The target is the Stress responsive A/B Barrel Domain from Bacteroidia.

Target sequence: MIKHVVLFKFKKELEESARTKKLSELKQALDDLKNHIPELISIETGINANPQESYDLSLISEFKGWDELKAYVVHPEHQKVAVIIRKMLDERACVDYEV

Starting minibinder sequence: SEEEIENKILNILKKYLGNEGLRFLMEKESKDIKVYYFEDDKGKDSVVIYDKNEGEILYVSFLDDNPEAKREILNAIR

A model of the two together, with the target as the first chain:
Amino acid sequence: MIKHVVLFKFKKELEESARTKKLSELKQALDDLKNHIPELISIETGINANPQESYDLSLISEFKGWDELKAYVVHPEHQKVAVIIRKMLDERACVDYEV
Amino acid sequence: SEEEIENKILNILKKYLGNEGLRFLMEKESKDIKVYYFEDDKGKDSVVIYDKNEGEILYVSFLDDNPEAKREILNAIR
């Protein structure tokens, strides 16, 4: 089993209300990926609620193995969401670990 | 042919990125989009994403802010 844990920090150029709306849309799009990607065992996204921290969105996902993680990464449905993220991303951190 | 389209896109990417070691890896398609994957000799990935519903280039790695490159790629797909 593989856990794929990602933190996203987004550019600060958007107004606060537009930013909040966009984060909610991304959360929904990411959470919905399990309905389209059979290799994705579980996915949980979190929007940062602590104003003292600078990262905006977390993603915790689980796969049976490394091949399934790769299949997720190249999946067209994942790429549709990834494009949105790439266009607004400032920083990304990722940890992949076995369980 | 699909091979001709893939080669045209590859040549456009090589031209704009200056990366002669770039190679086509694979194509993935869903109902709404078509994704072309490329890799250079150092293992660095590039993607081109075509929106089948809108008939437009949705994203190009390293060239998404380059309208001429996107226009050339779109012409290669159409």

Every verdict on binding comes from assessing a predicted interface, so structures and outcomes alike are computed, not measured.

## Position 29

What happens to binding in the binder's Glu29Asn variant? It likely falls far below that of the starting design, our first baseline. Glu29, on the binder's first strand, only grazes the target's Pro76, yet with asparagine there the binder cannot be placed reliably on the target. So faint a contact does not explain so large a loss.

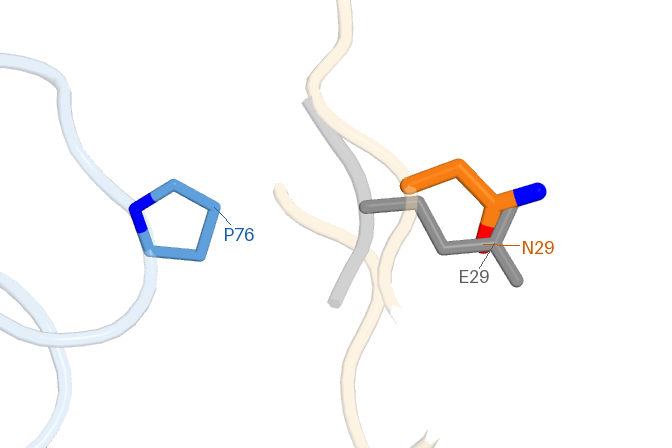
Glu29Asn is overlaid on the baseline pose near target Pro76, with the old side chain gray, the new one orange and the target's residues blue. Throughout, dashed lines are the polar contacts of just the one model drawn; the discussion ignores those that don't recur across predictions.

## Positions 33 and 58

Does binding survive Ile33Tyr and Leu58Ile intact? No, it is predicted to weaken sharply. In the baseline, Ile33 on the second strand rests against target Pro76 and Lys80, while Leu58 on the fourth makes a backbone hydrogen bond to target Lys87. The variant has no dependable pose. Tyrosine may be too bulky, or isoleucine's branching may disturb the backbone, but the effects cannot be separated.

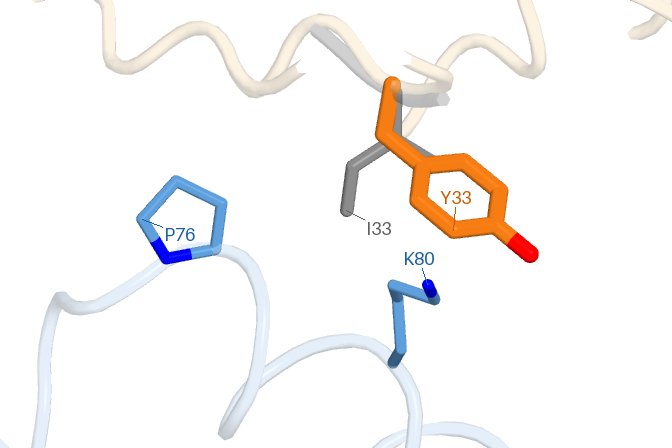
Ile33Tyr is overlaid on the baseline pose beside target Pro76 and Lys80.

## Positions 30 and 64

What do Ser30Val and Asp64Asn do to binding? They greatly weaken predicted binding and leave the binder's placement uncertain. Both sit in loops, where Ser30 touches target Pro76 and Asp64 forms a salt bridge with target Lys87. Asparagine lacks the charge for that bridge, and valine puts a branched, nonpolar group in place of a small polar one. Either could be responsible.

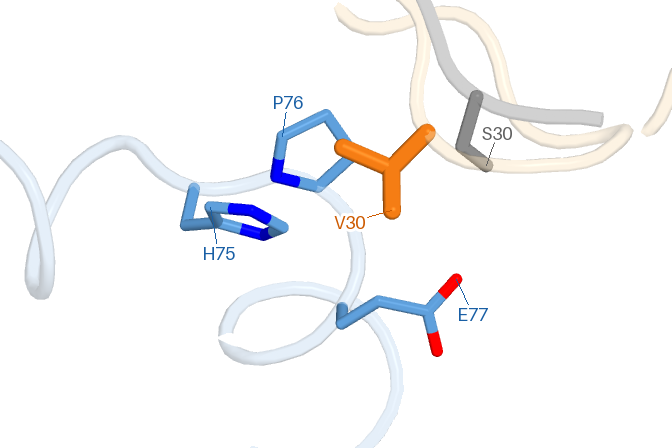
Ser30Val is overlaid on the baseline pose near target His75, Pro76 and Glu77.

## Positions 29 and 33

Is the variant with Glu29Leu and Ile33Glu worse at binding the target than the baseline? Yes, it is computed to be far worse, with no convincing bound arrangement. Glu29 hardly reaches target Pro76, whereas Ile33 lies against both that proline and target Lys80. Putting a charge into this nonpolar contact could be costly, but position 29 has already proved sensitive on its own.

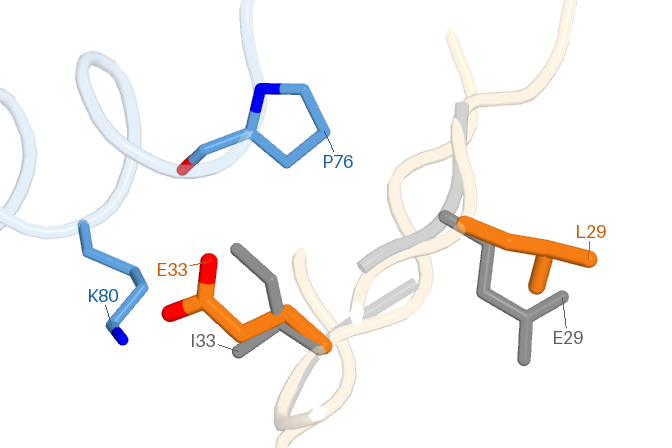
Ile33Glu and Glu29Leu are overlaid on the baseline pose with target Pro76 and Lys80.

## Position 30

True or false: the Ser30Asp variant binds the target less tightly than the baseline does? False; it is predicted to bind far more tightly, and it becomes the baseline. Aspartate keeps serine's contact with target Pro76 and adds a salt bridge to target Lys80, which apparently outweighs sitting near the negative charge of target Glu77.

Elsewhere, the binder's Asp32 settles against target Lys80 and its Leu58 against target Val83, while its Val35 loses touch with target Pro76.

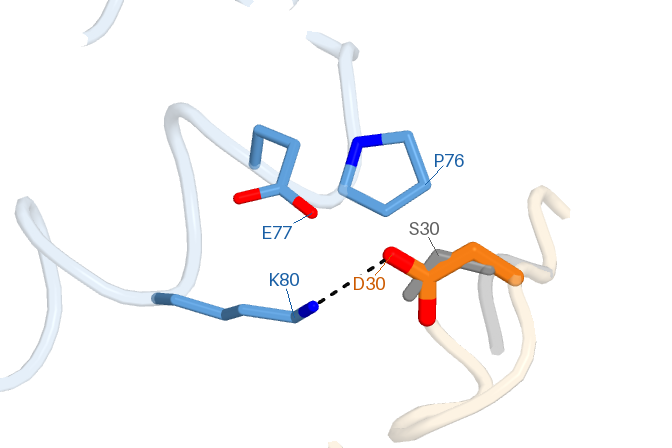
Ser30Asp is shown with target Pro76, Glu77 and Lys80.

## Position 30 again

What happens to binding in the Asp30Trp variant? It likely drops steeply, and no trustworthy pose emerges. Tryptophan cannot reproduce aspartate's salt bridge to target Lys80, and its large rings may not fit where this loop meets target Pro76.

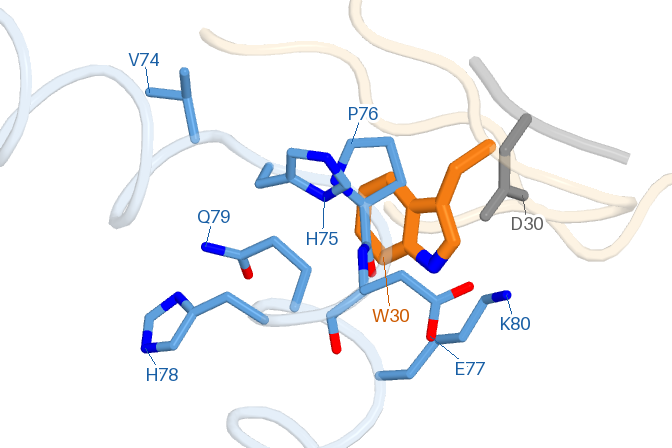
Asp30Trp is overlaid on the baseline pose beside target residues Val74 through Lys80.

## Positions 30 and 32

Does binding survive Asp30Glu and Asp32Glu intact? No, modelled binding weakens greatly, and the binder's position becomes unclear. In the baseline, both loop aspartates form salt bridges with target Lys80 and lie near target Glu77. Glutamate keeps the charge but is one carbon longer, which suggests that reach and geometry matter in at least one of these places.

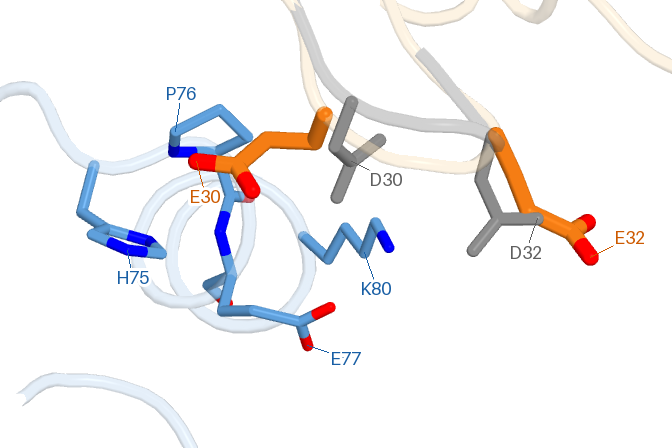
Asp30Glu and Asp32Glu are overlaid on the baseline pose with target His75, Pro76, Glu77 and Lys80.

## Position 32

What does Asp32Tyr do to binding? It is expected to weaken binding severely, and the variant has no reliable placement. Asp32 both leans on target Lys80 and pairs with its charge. A neutral ring would ease any repulsion from target Glu77, but giving up the salt bridge, or adding bulk to the loop, seems to cost much more.

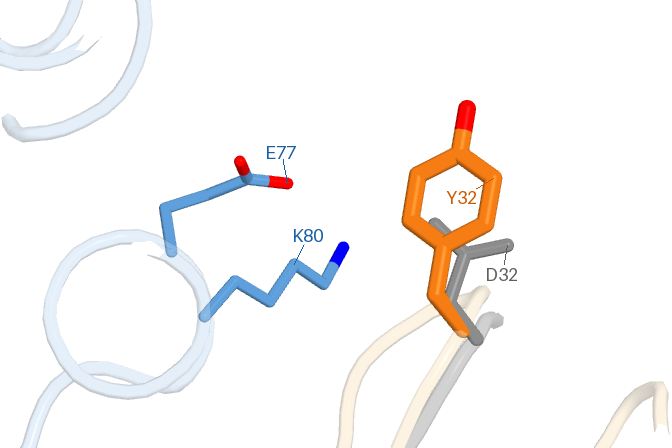
Asp32Tyr is overlaid on the baseline pose near target Glu77 and Lys80.

## Position 28

Is the Lys28Gly variant worse at binding the target than the baseline? Yes, it is predicted to be much worse, with no well-defined pose. Lys28, on the first strand, lies against target Pro76. Glycine has no side chain to cover the proline ring, and its flexibility may also loosen the strand leading into the aspartate loop.

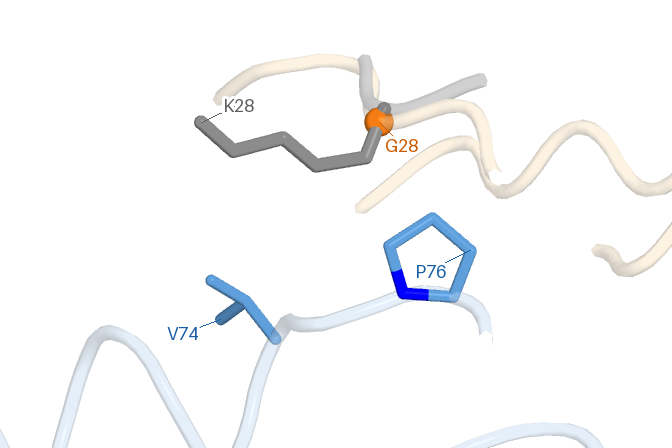
Lys28Gly is overlaid on the baseline pose near target Val74 and Pro76.

## Position 37

True or false: the Tyr37Gly variant binds the target less tightly than the baseline does? False; its computed binding is tighter, and Gly37 joins Asp30 in the baseline. Tyr37, on the second strand, contacts target Val74 and Gln79 and hydrogen bonds to the Val74 backbone. Glycine only brushes that valine.

In exchange, the binder's Leu25 and Met26 reach target Lys70, Met26 also meets target Ala71, and the binder's Asp32 is no longer close to target Glu77. On the fourth strand, Leu58 loses its hydrogen bond to target Lys87, and Tyr59 its contact with target Val83. Removing the ring plausibly lets the binder's sheet sit differently against the helical site, a gain worth more than the contacts surrendered.

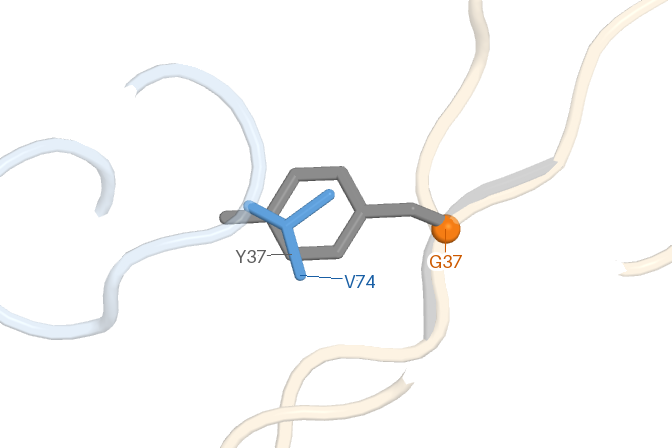
Tyr37Gly is shown beside target Val74, with the old binder overlaid on the new pose.

## Position 49

What happens to binding in the Ile49Val variant? It likely stays put, and the baseline keeps Ile49. On the third strand, either side chain rests against target Gln79, so a slightly smaller nonpolar group seems sufficient. The binder's Val35, Val47 and Leu58 lose contacts with target Pro76, Gln79 and Val83 respectively, at no evident cost.

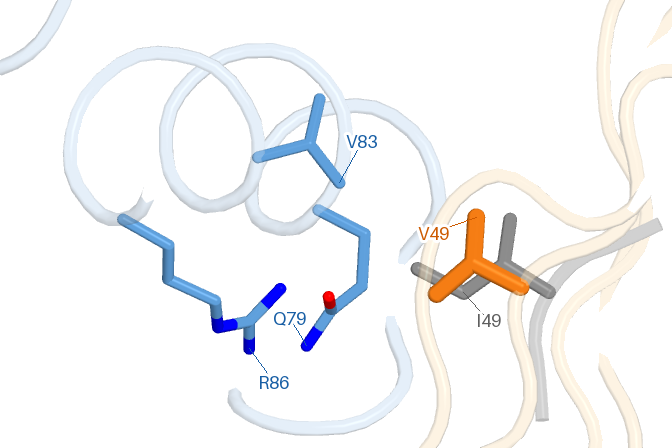
Ile49Val is shown with target Gln79, Val83 and Arg86.

## Position 59

Does binding survive Tyr59Phe intact? Yes, it is predicted to be about the same, and Tyr59 stays in the baseline. Both rings lie against target Arg86 from the binder's fourth strand. Phenylalanine lacks only tyrosine's hydroxyl, so that group appears to contribute little.

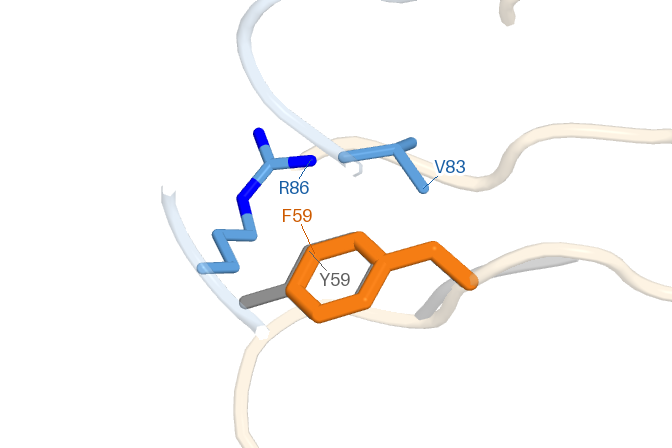
Tyr59Phe is shown with target Val83 and Arg86.

## Position 59 again

What does Tyr59Glu do to binding? It weakens modelled binding. Glutamate still touches target Arg86 and even adds a salt bridge to it, while the binder's Asp32 stops packing against target Lys80. An aromatic face may suit this arginine better than a charge partner does, since a salt bridge must repay the cost of stripping water from both charges.

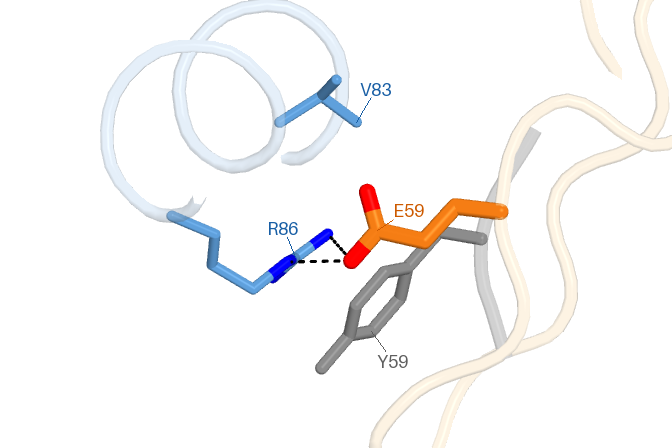
Tyr59Glu is shown with target Val83 and Arg86.

## Positions 25 and 33

Is the variant with Leu25Gln and Ile33Tyr worse at binding the target than the baseline? Yes, it is expected to be far worse. On the first strand, Leu25 presses against target Lys70, which glutamine scarcely reaches. Tyr33 keeps isoleucine's contact with target Lys80 but trades Pro76 for Gln79, and the binder's Val47 loses its own contact with that glutamine. Ile33Tyr has now appeared in two much weaker variants, though never alone, so its share of the loss remains uncertain.

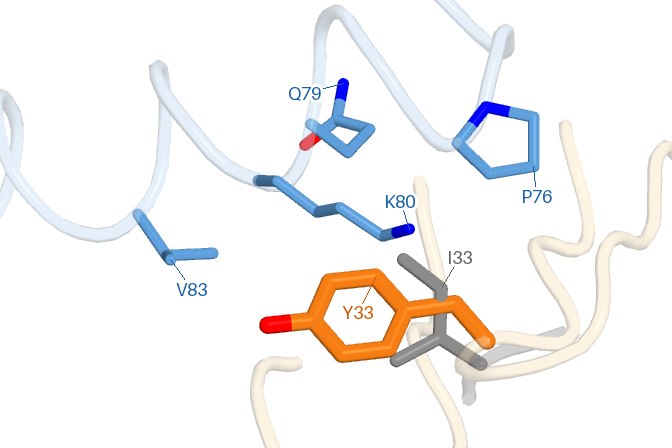
Ile33Tyr is shown with target Pro76, Gln79, Lys80 and Val83.

## Positions 28 and 45

True or false: the variant with Lys28Met and Asp45Leu binds the target less tightly than the baseline does? False; it is predicted to bind more tightly, and both mutations enter the baseline. Met28 touches target Ala71, Val74, His75 and Pro76, as Lys28 does by this stage. On the third strand, Leu45 keeps aspartate's contact with target Val73 and adds target Lys70. Each mutation replaces a charge with a hydrophobic side chain against a largely nonpolar surface. That may explain the gain, but neither can take the credit alone.

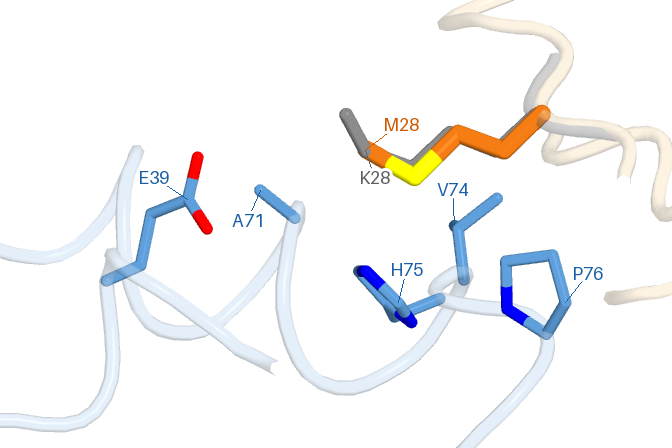
Lys28Met is shown with the target's Glu39, Ala71, Val74, His75 and Pro76.

## Position 45

What happens to binding in the Leu45Tyr variant? It likely goes down. Tyrosine touches target Lys70 and Val73 just as leucine does, so the contacts do not account for the difference. A compact aliphatic side chain may simply fit better than a long ring with a polar tip.

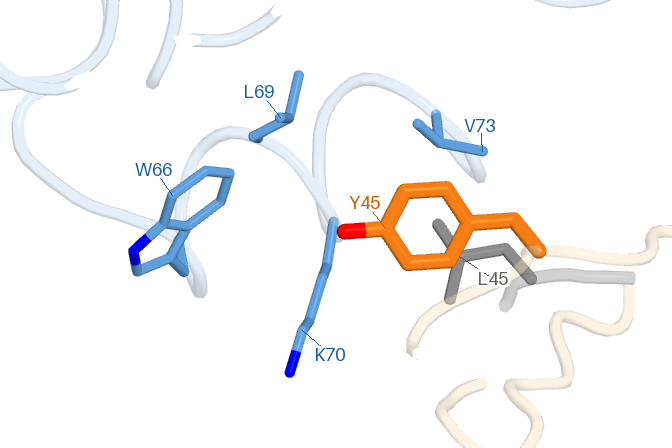
Leu45Tyr is shown with target Trp66, Leu69, Lys70 and Val73.

## Position 49 again

Does binding survive Ile49Asn intact? No, it is computed to weaken greatly. Asparagine keeps the contact with target Gln79 and adds a hydrogen bond to it, while the binder's Asp32 no longer packs against target Lys80. Since valine is tolerated here, the position probably needs a nonpolar, strand-favoring residue more than it needs a hydrogen bond.

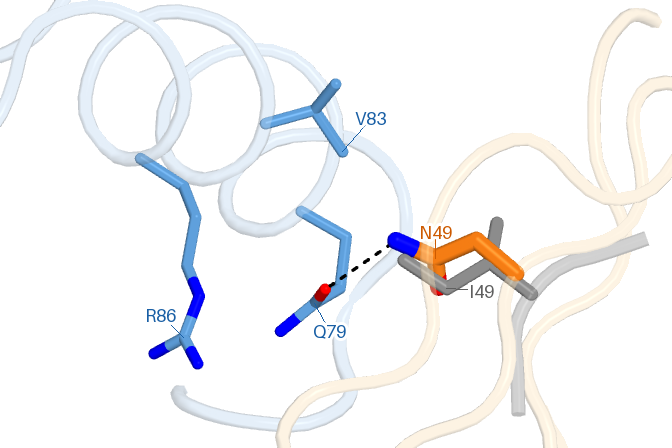
Ile49Asn is shown with target Gln79, Val83 and Arg86.

## What the predictions favor

The best design of the series carries Lys28Met, Ser30Asp, Tyr37Gly and Asp45Leu. Its interface is modelled with confidence, and it is predicted to bind far better than the start.

Final sequence: SEEEIENKILNILKKYLGNEGLRFLMEMEDKDIKVYGFEDDKGKLSVVIYDKNEGEILYVSFLDDNPEAKREILNAIR

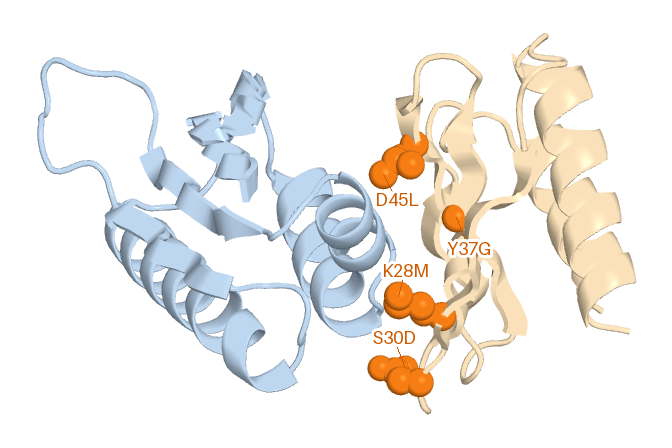
The final complex has the target in pale blue and the binder in pale orange, with side chains that differ from the start as orange spheres.

The predictions favor a mostly hydrophobic sheet laid against the target's helical stretch from Lys70 to Arg86. The binder's Leu25, Met26, Met28 and Leu45 together cover target Lys70, Ala71, Val73 and Val74, and the binder's Glu39 pairs with that lysine. Binder Met28, Ile33 and Val35 gather around target Pro76, while Val35, Val47 and Ile49 meet target Gln79. Further along, binder Leu58 touches target Val83, and an aromatic ring at position 59, either tyrosine or phenylalanine, lies against target Arg86.

Charge is most clearly favored in the binder's loop, where the short aspartates at 30 and 32 both pair with target Lys80. At position 37, glycine is preferred to tyrosine, apparently because it lets the first strand reach more of the target.

The predictions argue against bulky rings at binder positions 30, 32 and 45, lengthening both loop aspartates, glycine at 28 and asparagine at 29. Ile33 is safest left alone, although it is only ever changed alongside another residue. They also disfavor trading the hydrophobic side chains at 49 and 59 for polar ones, even when the trade brings a new hydrogen bond or salt bridge.